The target was a type II toxin-antitoxin system PemK/MazF family toxin from Bacillaceae.

Target sequence: MLKQGDIIMVNVNPTKGHEQAGHRPFIILSNKHYNNVSTLVIGCSISNTSSDWVFNVDLPEGMKTTGKIKTDQLRSLDLGARGYRFVESAPEEVVVECLEKLNAIVDSE

Starting minibinder sequence: SEEEEERKRKIKELIEKLKELLKQIKEAINDIEKAAKLFKKNMDLMKEFDKYFDDEEDDELFRELNVIQIKVFNLMKSLDPEEFEEAFKKQ

Modelled complex:
Amino acid sequence: MLKQGDIIMVNVNPTKGHEQAGHRPFIILSNKHYNNVSTLVIGCSISNTSSDWVFNVDLPEGMKTTGKIKTDQLRSLDLGARGYRFVESAPEEVVVECLEKLNAIVDSE
Amino acid sequence: SEEEEERKRKIKELIEKLKELLKQIKEAINDIEKAAKLFKKNMDLMKEFDKYFDDEEDDELFRELNVIQIKVFNLMKSLDPEEFEEAFKKQ
Repeated sequence: MLKQGDIIMVNVNPTKGHEQAGHRPFIILSNKHYNNVSTLVIGCSISNTSSDWVFNVDLPEGMKTTGKIKTDQLRSLDLGARGYRFVESAPEEVVVECLEKLNAIVDSE
Repeated sequence: SEEEEERKRKIKELIEKLKELLKQIKEAINDIEKAAKLFKKNMDLMKEFDKYFDDEEDDELFRELNVIQIKVFNLMKSLDPEEFEEAFKKQ
């Protein structure tokens, strides 16, 4: 039972028969009411990057997951079709910042 | 390649459907029953998209899709979560 703020490692789809199927960290941002009615979860990818891009959100030191949350890369993932595993939950403050960054993208329109 | 061109063609078709759906969601956002029906259509399209999506692609098509999905996500968040779930289940 995944919830908002959970970080998972999810299998990515290999393109054109690439042998390097891998796992990527994602943070779930959809709430439980959405998650209850869908096999999709909505969230953002996490990557190791040196970029201080304004829409990247830092993870606190000491977490198992490293990298930055890329709020301009929102994804809907079908977890019914993908392999994944739970890693840990992010603090609420991280989730709040992600949601604020996502709102700011809309306001810039 | 032919496979890559077909994938991009299907992605372009899905993006056009999602743009129209976004307009419909904006018009229906104050009617929870209509909004939930349209969000279900969005979920079905995103399941189809997930079959073709490659997270390593960083081009204009995927950037356009991300903007659309961020707008849809923010509209969904504007709804009362319990009312959304109840209306969705009536589908």

All structures and binding effects described here were computed, and none was measured.

The first step put glycine in place of the binder's Glu4, a helix 1 residue with no steady target contact. With this swap, the binder was predicted to bind about as tightly as before. Gly4 made no steady contact either, which probably explained the indifference, and the starting sequence remained the working design.

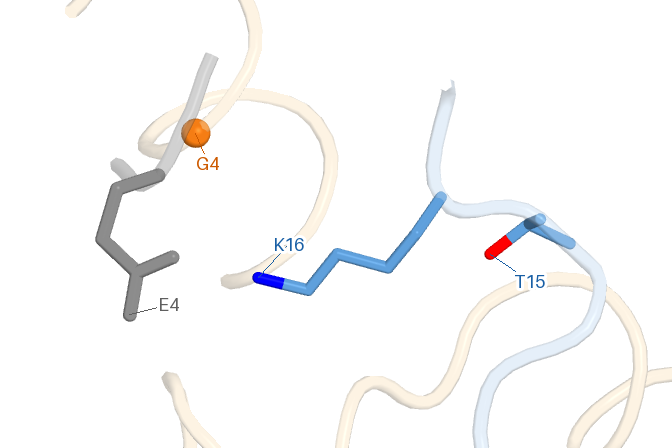
Glycine (orange) in place of Glu4 (gray), with target Thr15 and Lys16 in blue. Throughout, dashed lines are the polar contacts of just the one model drawn; only those that persist from model to model count as bonds in the text.

The second step put arginine in place of Val67, which had no lasting contact from helix 3, and histidine in place of Pro81, which rested on target His33 from helix 4. The swaps were expected to leave an equally good binder and were not kept. His81 retained that contact and hydrogen-bonded to target Asn31, while Arg67 only grazed target Val106. The added bond apparently brought little net benefit.

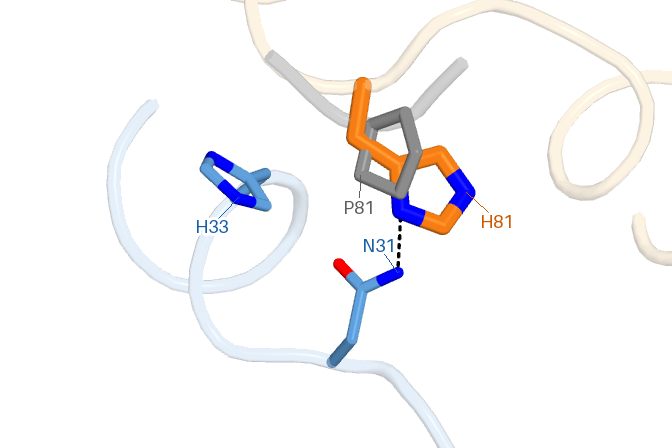
Histidine in place of Pro81, with target Asn31 and His33.

Next came leucine in place of Phe88, which lay against target Val37 from helix 4. Swapped into the working design, it boosted predicted binding and was carried forward. Leu88 still met Val37, while binder Lys47 lost contact with target Leu40. The smaller aliphatic side chain may have fitted the valine better than the ring did, although the contacts alone did not explain the gain.

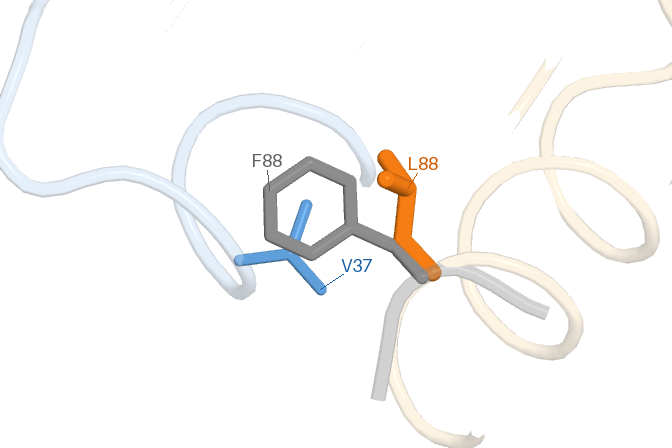
Leucine in place of Phe88, with target Val37.

The fourth step put aspartate in place of Glu56, a loop residue salt-bridged to target Lys16, and leucine in place of Asn74, which hydrogen-bonded from helix 3 to the backbone of target Leu102. With both, the modelled binder held about as tightly, and neither was kept. Asp56 bonded to target Asn13 instead, and the new leucine lay against target Leu102, Asn103 and Val106. Added packing may have offset the lost polar interactions.

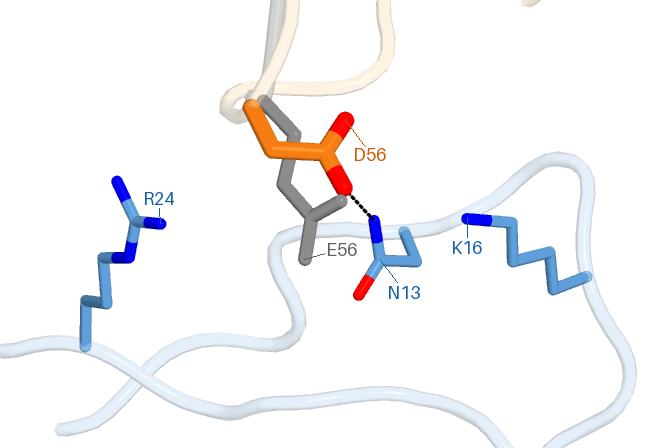
Aspartate in place of Glu56, with target Asn13, Lys16 and Arg24.

Two helix 3 swaps followed: valine in place of Ile68, which had no steady contact, and glutamine in place of Lys77, which hydrogen-bonded to target Asn103 and the backbone of target Leu99. They were predicted to leave a comparable binder and were dropped. Val68 stayed clear of the target and Gln77 merely brushed target Asn31 and Leu99, suggesting that the lysine's bonds were dispensable.

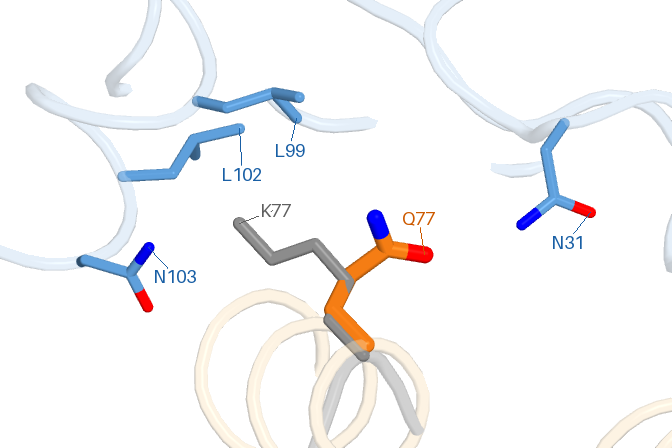
Glutamine in place of Lys77, with target Asn31, Leu99, Leu102 and Asn103.

The sixth step put leucine in place of Phe53, a loop residue grazing target Arg82, and proline in place of Leu88, which contacted target Val37. In the working design, the pair severely impaired predicted binding and was rejected. Leu53 skimmed target Asn13 and Arg75, Pro88 made no steady contact, and binder Phe84 came off target Tyr34. Proline lacks the amide hydrogen needed within a helix and may have distorted helix 4, though it was not tested alone.

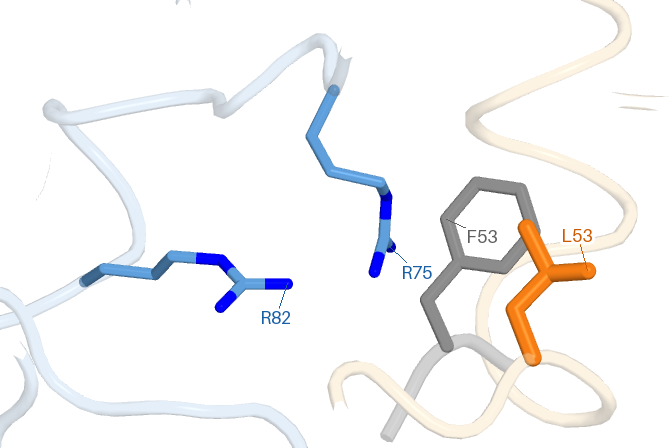
Leucine in place of Phe53, with target Arg75 and Arg82.

Proline was then tried in place of Glu56, the loop partner of target Lys16. With this swap, computed binding was about as tight, and the working design stood. Pro56 gave up the salt bridge and lightly touched target Arg75, while binder Asp54 gained a hydrogen bond to target Thr15. The loop seemed able to accommodate proline by rearranging its contacts.

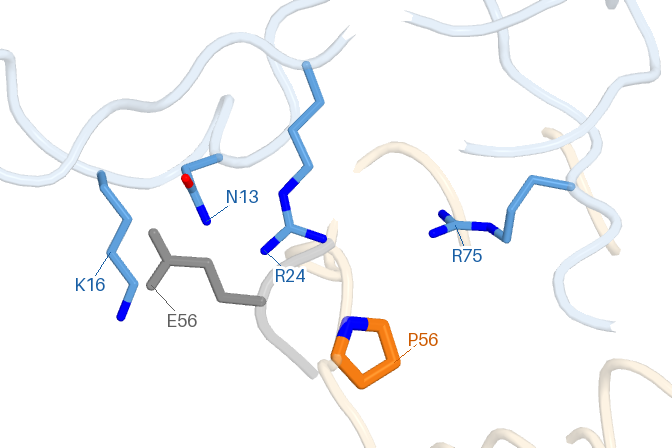
Proline in place of Glu56, with target Asn13, Lys16, Arg24 and Arg75.

The eighth step put serine in place of Asn66 and glycine in place of Phe73, both in helix 3. Asn66 had leaned on target Gln73, and Phe73 had sat among target Leu29, Ile42, Leu74, Leu99 and Leu102. The swaps were expected to leave a far weaker binder and were discarded. The binder shifted on the target, and although Ser66 hydrogen-bonded to target Ser76, Gly73 only grazed target Tyr34. Emptying the hydrophobic pocket was a likely cause, but the two swaps were not separated.

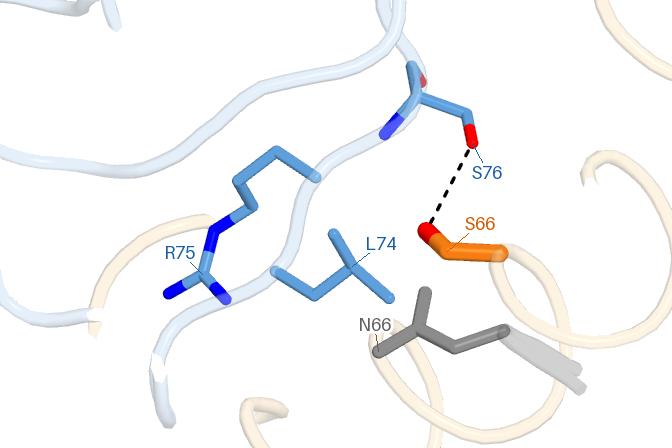
Serine in place of Asn66, with target Leu74, Arg75 and Ser76 and the old binder laid onto the new pose.

The ninth step put isoleucine in place of Phe53, which had only slight contact with target Arg82. Introduced into the working design, it left predicted binding essentially unaltered and was not retained. Ile53 had no steady contact, so the ring seemed unnecessary. This tolerance also pointed toward Pro88 as the likelier source of the loss in the sixth step.

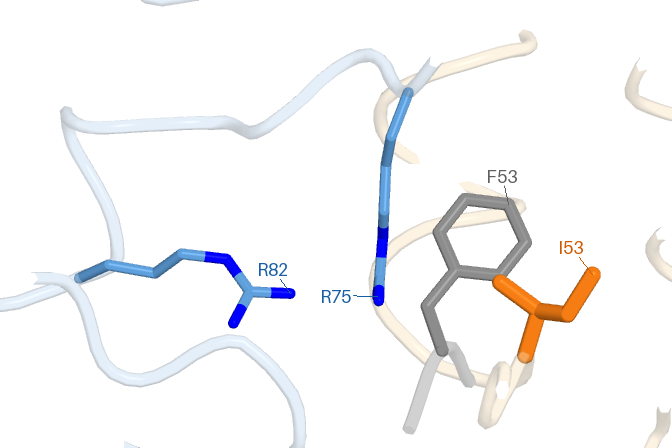
Isoleucine in place of Phe53, with target Arg75 and Arg82.

The tenth step put glutamate in place of both Ile70 and Lys89. Ile70 had nestled against target Asp72, Leu74, Leu102 and Ile105 from helix 3, and Lys89 against target Val37 from helix 4. With these swaps, the binder was predicted to bind far less tightly, and both were rejected. The variant could not be placed reliably, so its contacts were unknown. Burying a carboxylate among hydrophobic residues and beside an aspartate was plausibly costly, though Glu89 may also have contributed.

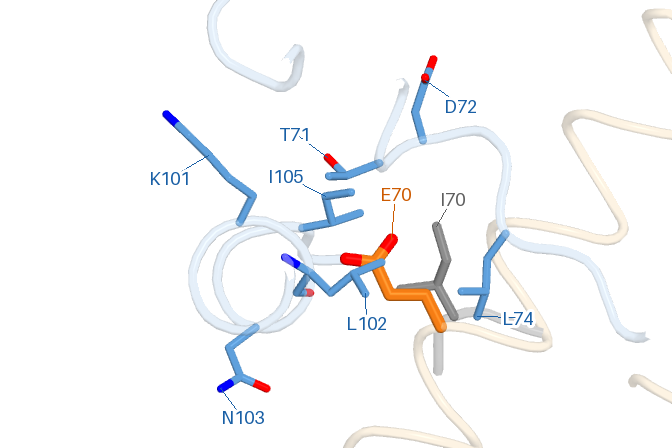
Glutamate in place of Ile70, laid onto the earlier design's pose, with target residues including Asp72, Leu74, Leu102 and Ile105.

Threonine was next put in place of Met46, a helix 2 residue resting on target Ser76. The swap was expected to leave an equally good binder and was not adopted. Thr46 kept that contact and also reached target Leu40, suggesting that a shorter, more polar side chain sufficed.

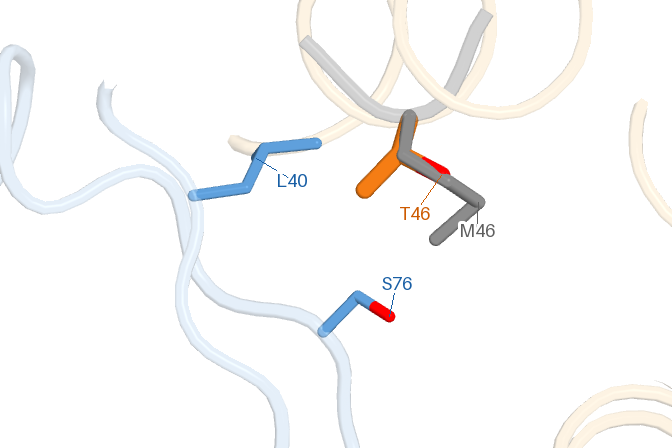
Threonine in place of Met46, with target Leu40 and Ser76.

The twelfth step put serine in place of Asn74, which bonded to the backbone of target Leu102. In the working design, this did not appreciably alter computed binding, and asparagine stayed. Ser74 lost the bond and only brushed target Asn103 and Val106. Together with the earlier leucine variant, it implied that this hydrogen bond contributed little.

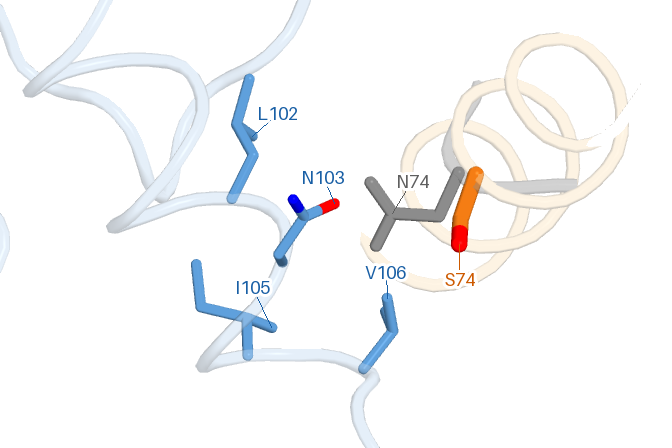
Serine in place of Asn74, with target Leu102, Asn103, Ile105 and Val106.

Lysine was then tried in place of Glu85, which hydrogen-bonded from helix 4 to target His33 and Asn36. With this single swap, modelled binding was far weaker, and it was discarded. No dependable placement of the binder emerged. Glutamate can accept hydrogen bonds from both partners, whereas the lysine side chain can only donate them, so the charge reversal probably removed an anchor for the helix.

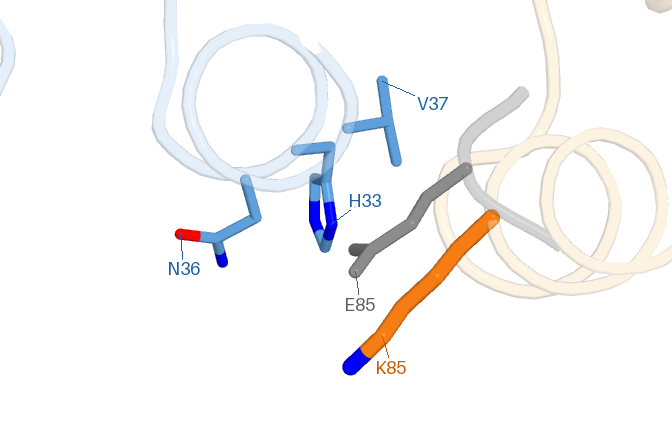
Lysine in place of Glu85, laid onto the earlier design's pose, with target His33, Asn36 and Val37.

The fourteenth step put aspartate in place of Met43, which lay against target Tyr34 and Ser38 from helix 2, and arginine in place of Lys89, which touched target Val37. The swaps were predicted to leave a stronger binder, and both entered the working design. Asp43 hydrogen-bonded to target Tyr34 and Ser38 and contacted target Leu40, while Arg89 stayed on Val37. A carboxylate may have suited the two hydroxyl-bearing residues better than methionine, although neither swap could be credited alone.

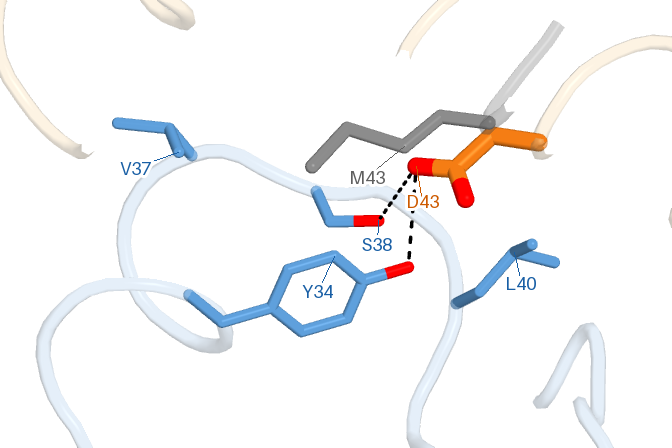
Aspartate in place of Met43, with target Tyr34, Val37, Ser38 and Leu40.

The fifteenth step put asparagine in place of both Asp50, salt-bridged from helix 2 to target Arg82, and Asp54, a loop residue grazing target Asn13. Swapped into the working design, they left predicted binding about the same and were dropped. Asn50 hydrogen-bonded to target Arg75 and the backbone of target Ser76, and Asn54 skimmed target Asn13 and Thr15. The new bonds may have compensated for the salt bridge.

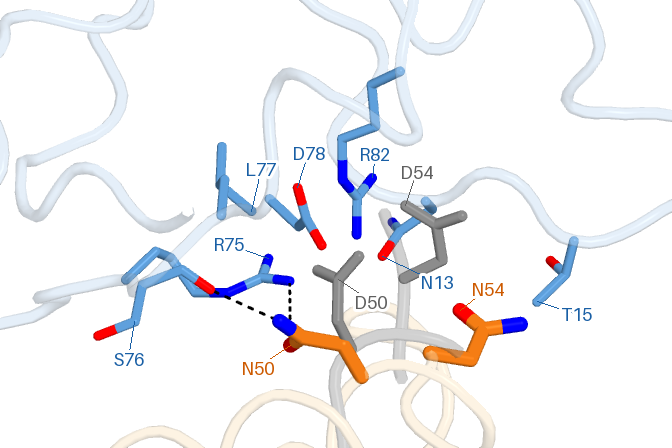
Asparagine in place of Asp50 and Asp54, with target residues including Asn13, Thr15, Arg75, Ser76 and Arg82.

Next came glutamate in place of Asp54, in slight contact with target Asn13, and methionine in place of Lys77, hydrogen-bonded to target Asn103. With these swaps, the binder was expected to bind about as tightly, and neither was kept. Glu54 brushed target Asn13 and Arg75, and Met77 brushed target Gln4, Leu29 and Asn31. Both positions again seemed peripheral.

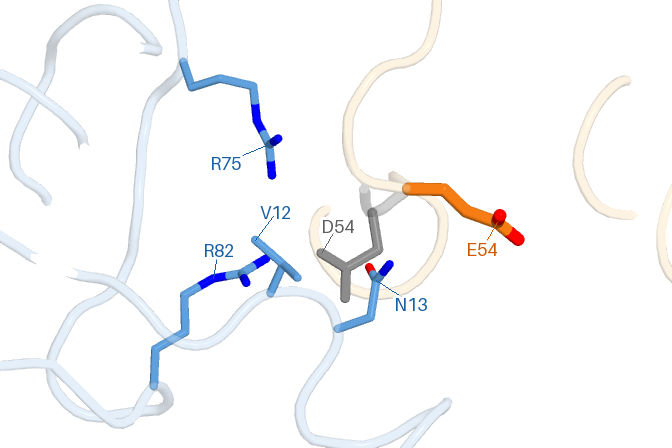
Glutamate in place of Asp54, with target Val12, Asn13, Arg75 and Arg82.

The seventeenth step put serine in place of Lys71, which met target Asp107 from helix 3, and arginine in place of Glu85, the hydrogen-bond partner of target His33 and Asn36. The swaps were predicted to leave a much weaker binder and were rejected. Arg85 lay against target His33 and Val37 without either bond, and Ser71 scarcely reached target Val106. The resemblance to the Lys85 result implicated the loss of glutamate, though a cost from Ser71 was not excluded.

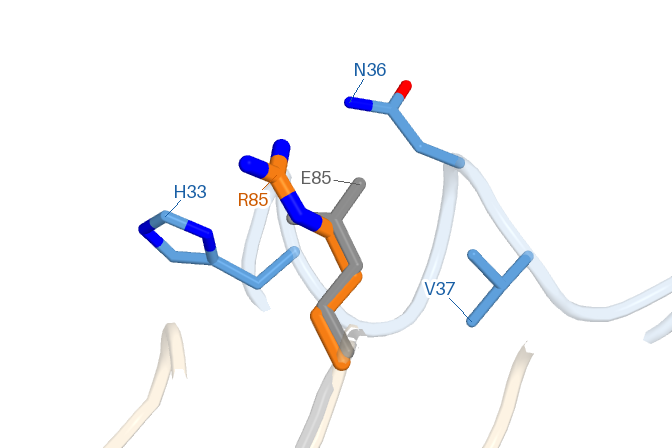
Arginine in place of Glu85, with target His33, Asn36 and Val37.

The eighteenth step put tyrosine in place of Asn66 and methionine in place of Leu88. Asn66 had touched target Gln73 and bonded to the backbone of target Asp72, while Leu88 had rested on target Tyr34 and Val37. In the working design, the pair boosted predicted binding and was kept. Tyr66 spread across target Gln73, Leu74 and Arg75, and Met88 retained only Val37. Salt bridges also formed from binder Lys26 to target Asp107 and from binder Asp50 to target Arg75. The ring's broader coverage may have helped, but its effect was not isolated.

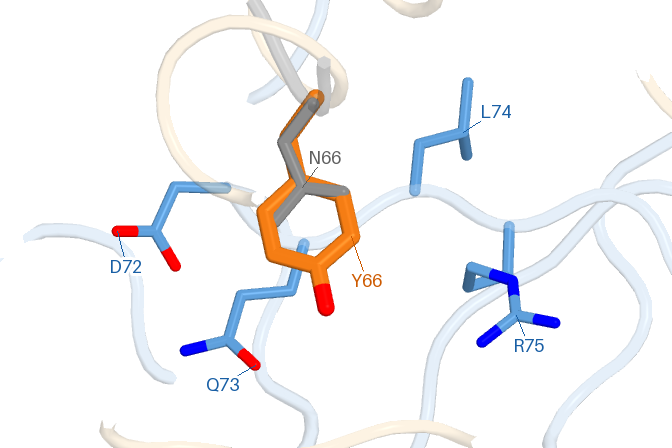
Tyrosine in place of Asn66, with target Asp72, Gln73, Leu74 and Arg75.

The best design overall carried aspartate in place of Met43, tyrosine in place of Asn66, methionine in place of Phe88 and arginine in place of Lys89. It was predicted to bind far better than the starting design, with a confidently modelled interface.

Final sequence: SEEEEERKRKIKELIEKLKELLKQIKEAINDIEKAAKLFKKNDDLMKEFDKYFDDEEDDELFRELYVIQIKVFNLMKSLDPEEFEEAMRKQ

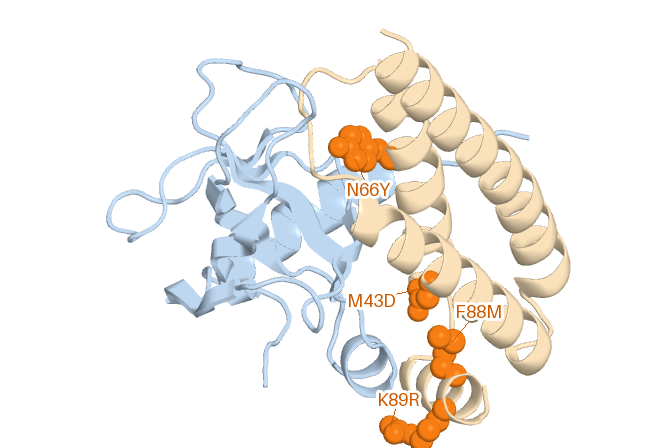
The whole final complex, with the target in pale blue, the binder in pale orange and side chains that differ from the start as orange spheres.

Taken together, the predictions favored bulky hydrophobic side chains at binder positions 70 and 73, where isoleucine and phenylalanine covered the patch around target Leu74 and Leu102. They also favored glutamate at binder position 85, bonded to target His33 and Asn36, and leucine or methionine at position 88, against target Val37. Binder Asp43, facing target Tyr34 and Ser38, and binder Tyr66, lying across target Gln73 to Arg75, were supported only as members of paired swaps, as was binder Arg89. Binder positions 46, 50, 53, 54, 56, 74 and 77 tolerated substitution despite lying near the target. The predictions argued most directly against a positive charge at binder position 85 and, on the evidence of paired swaps, against glutamate at 70, glycine at 73 and proline at 88.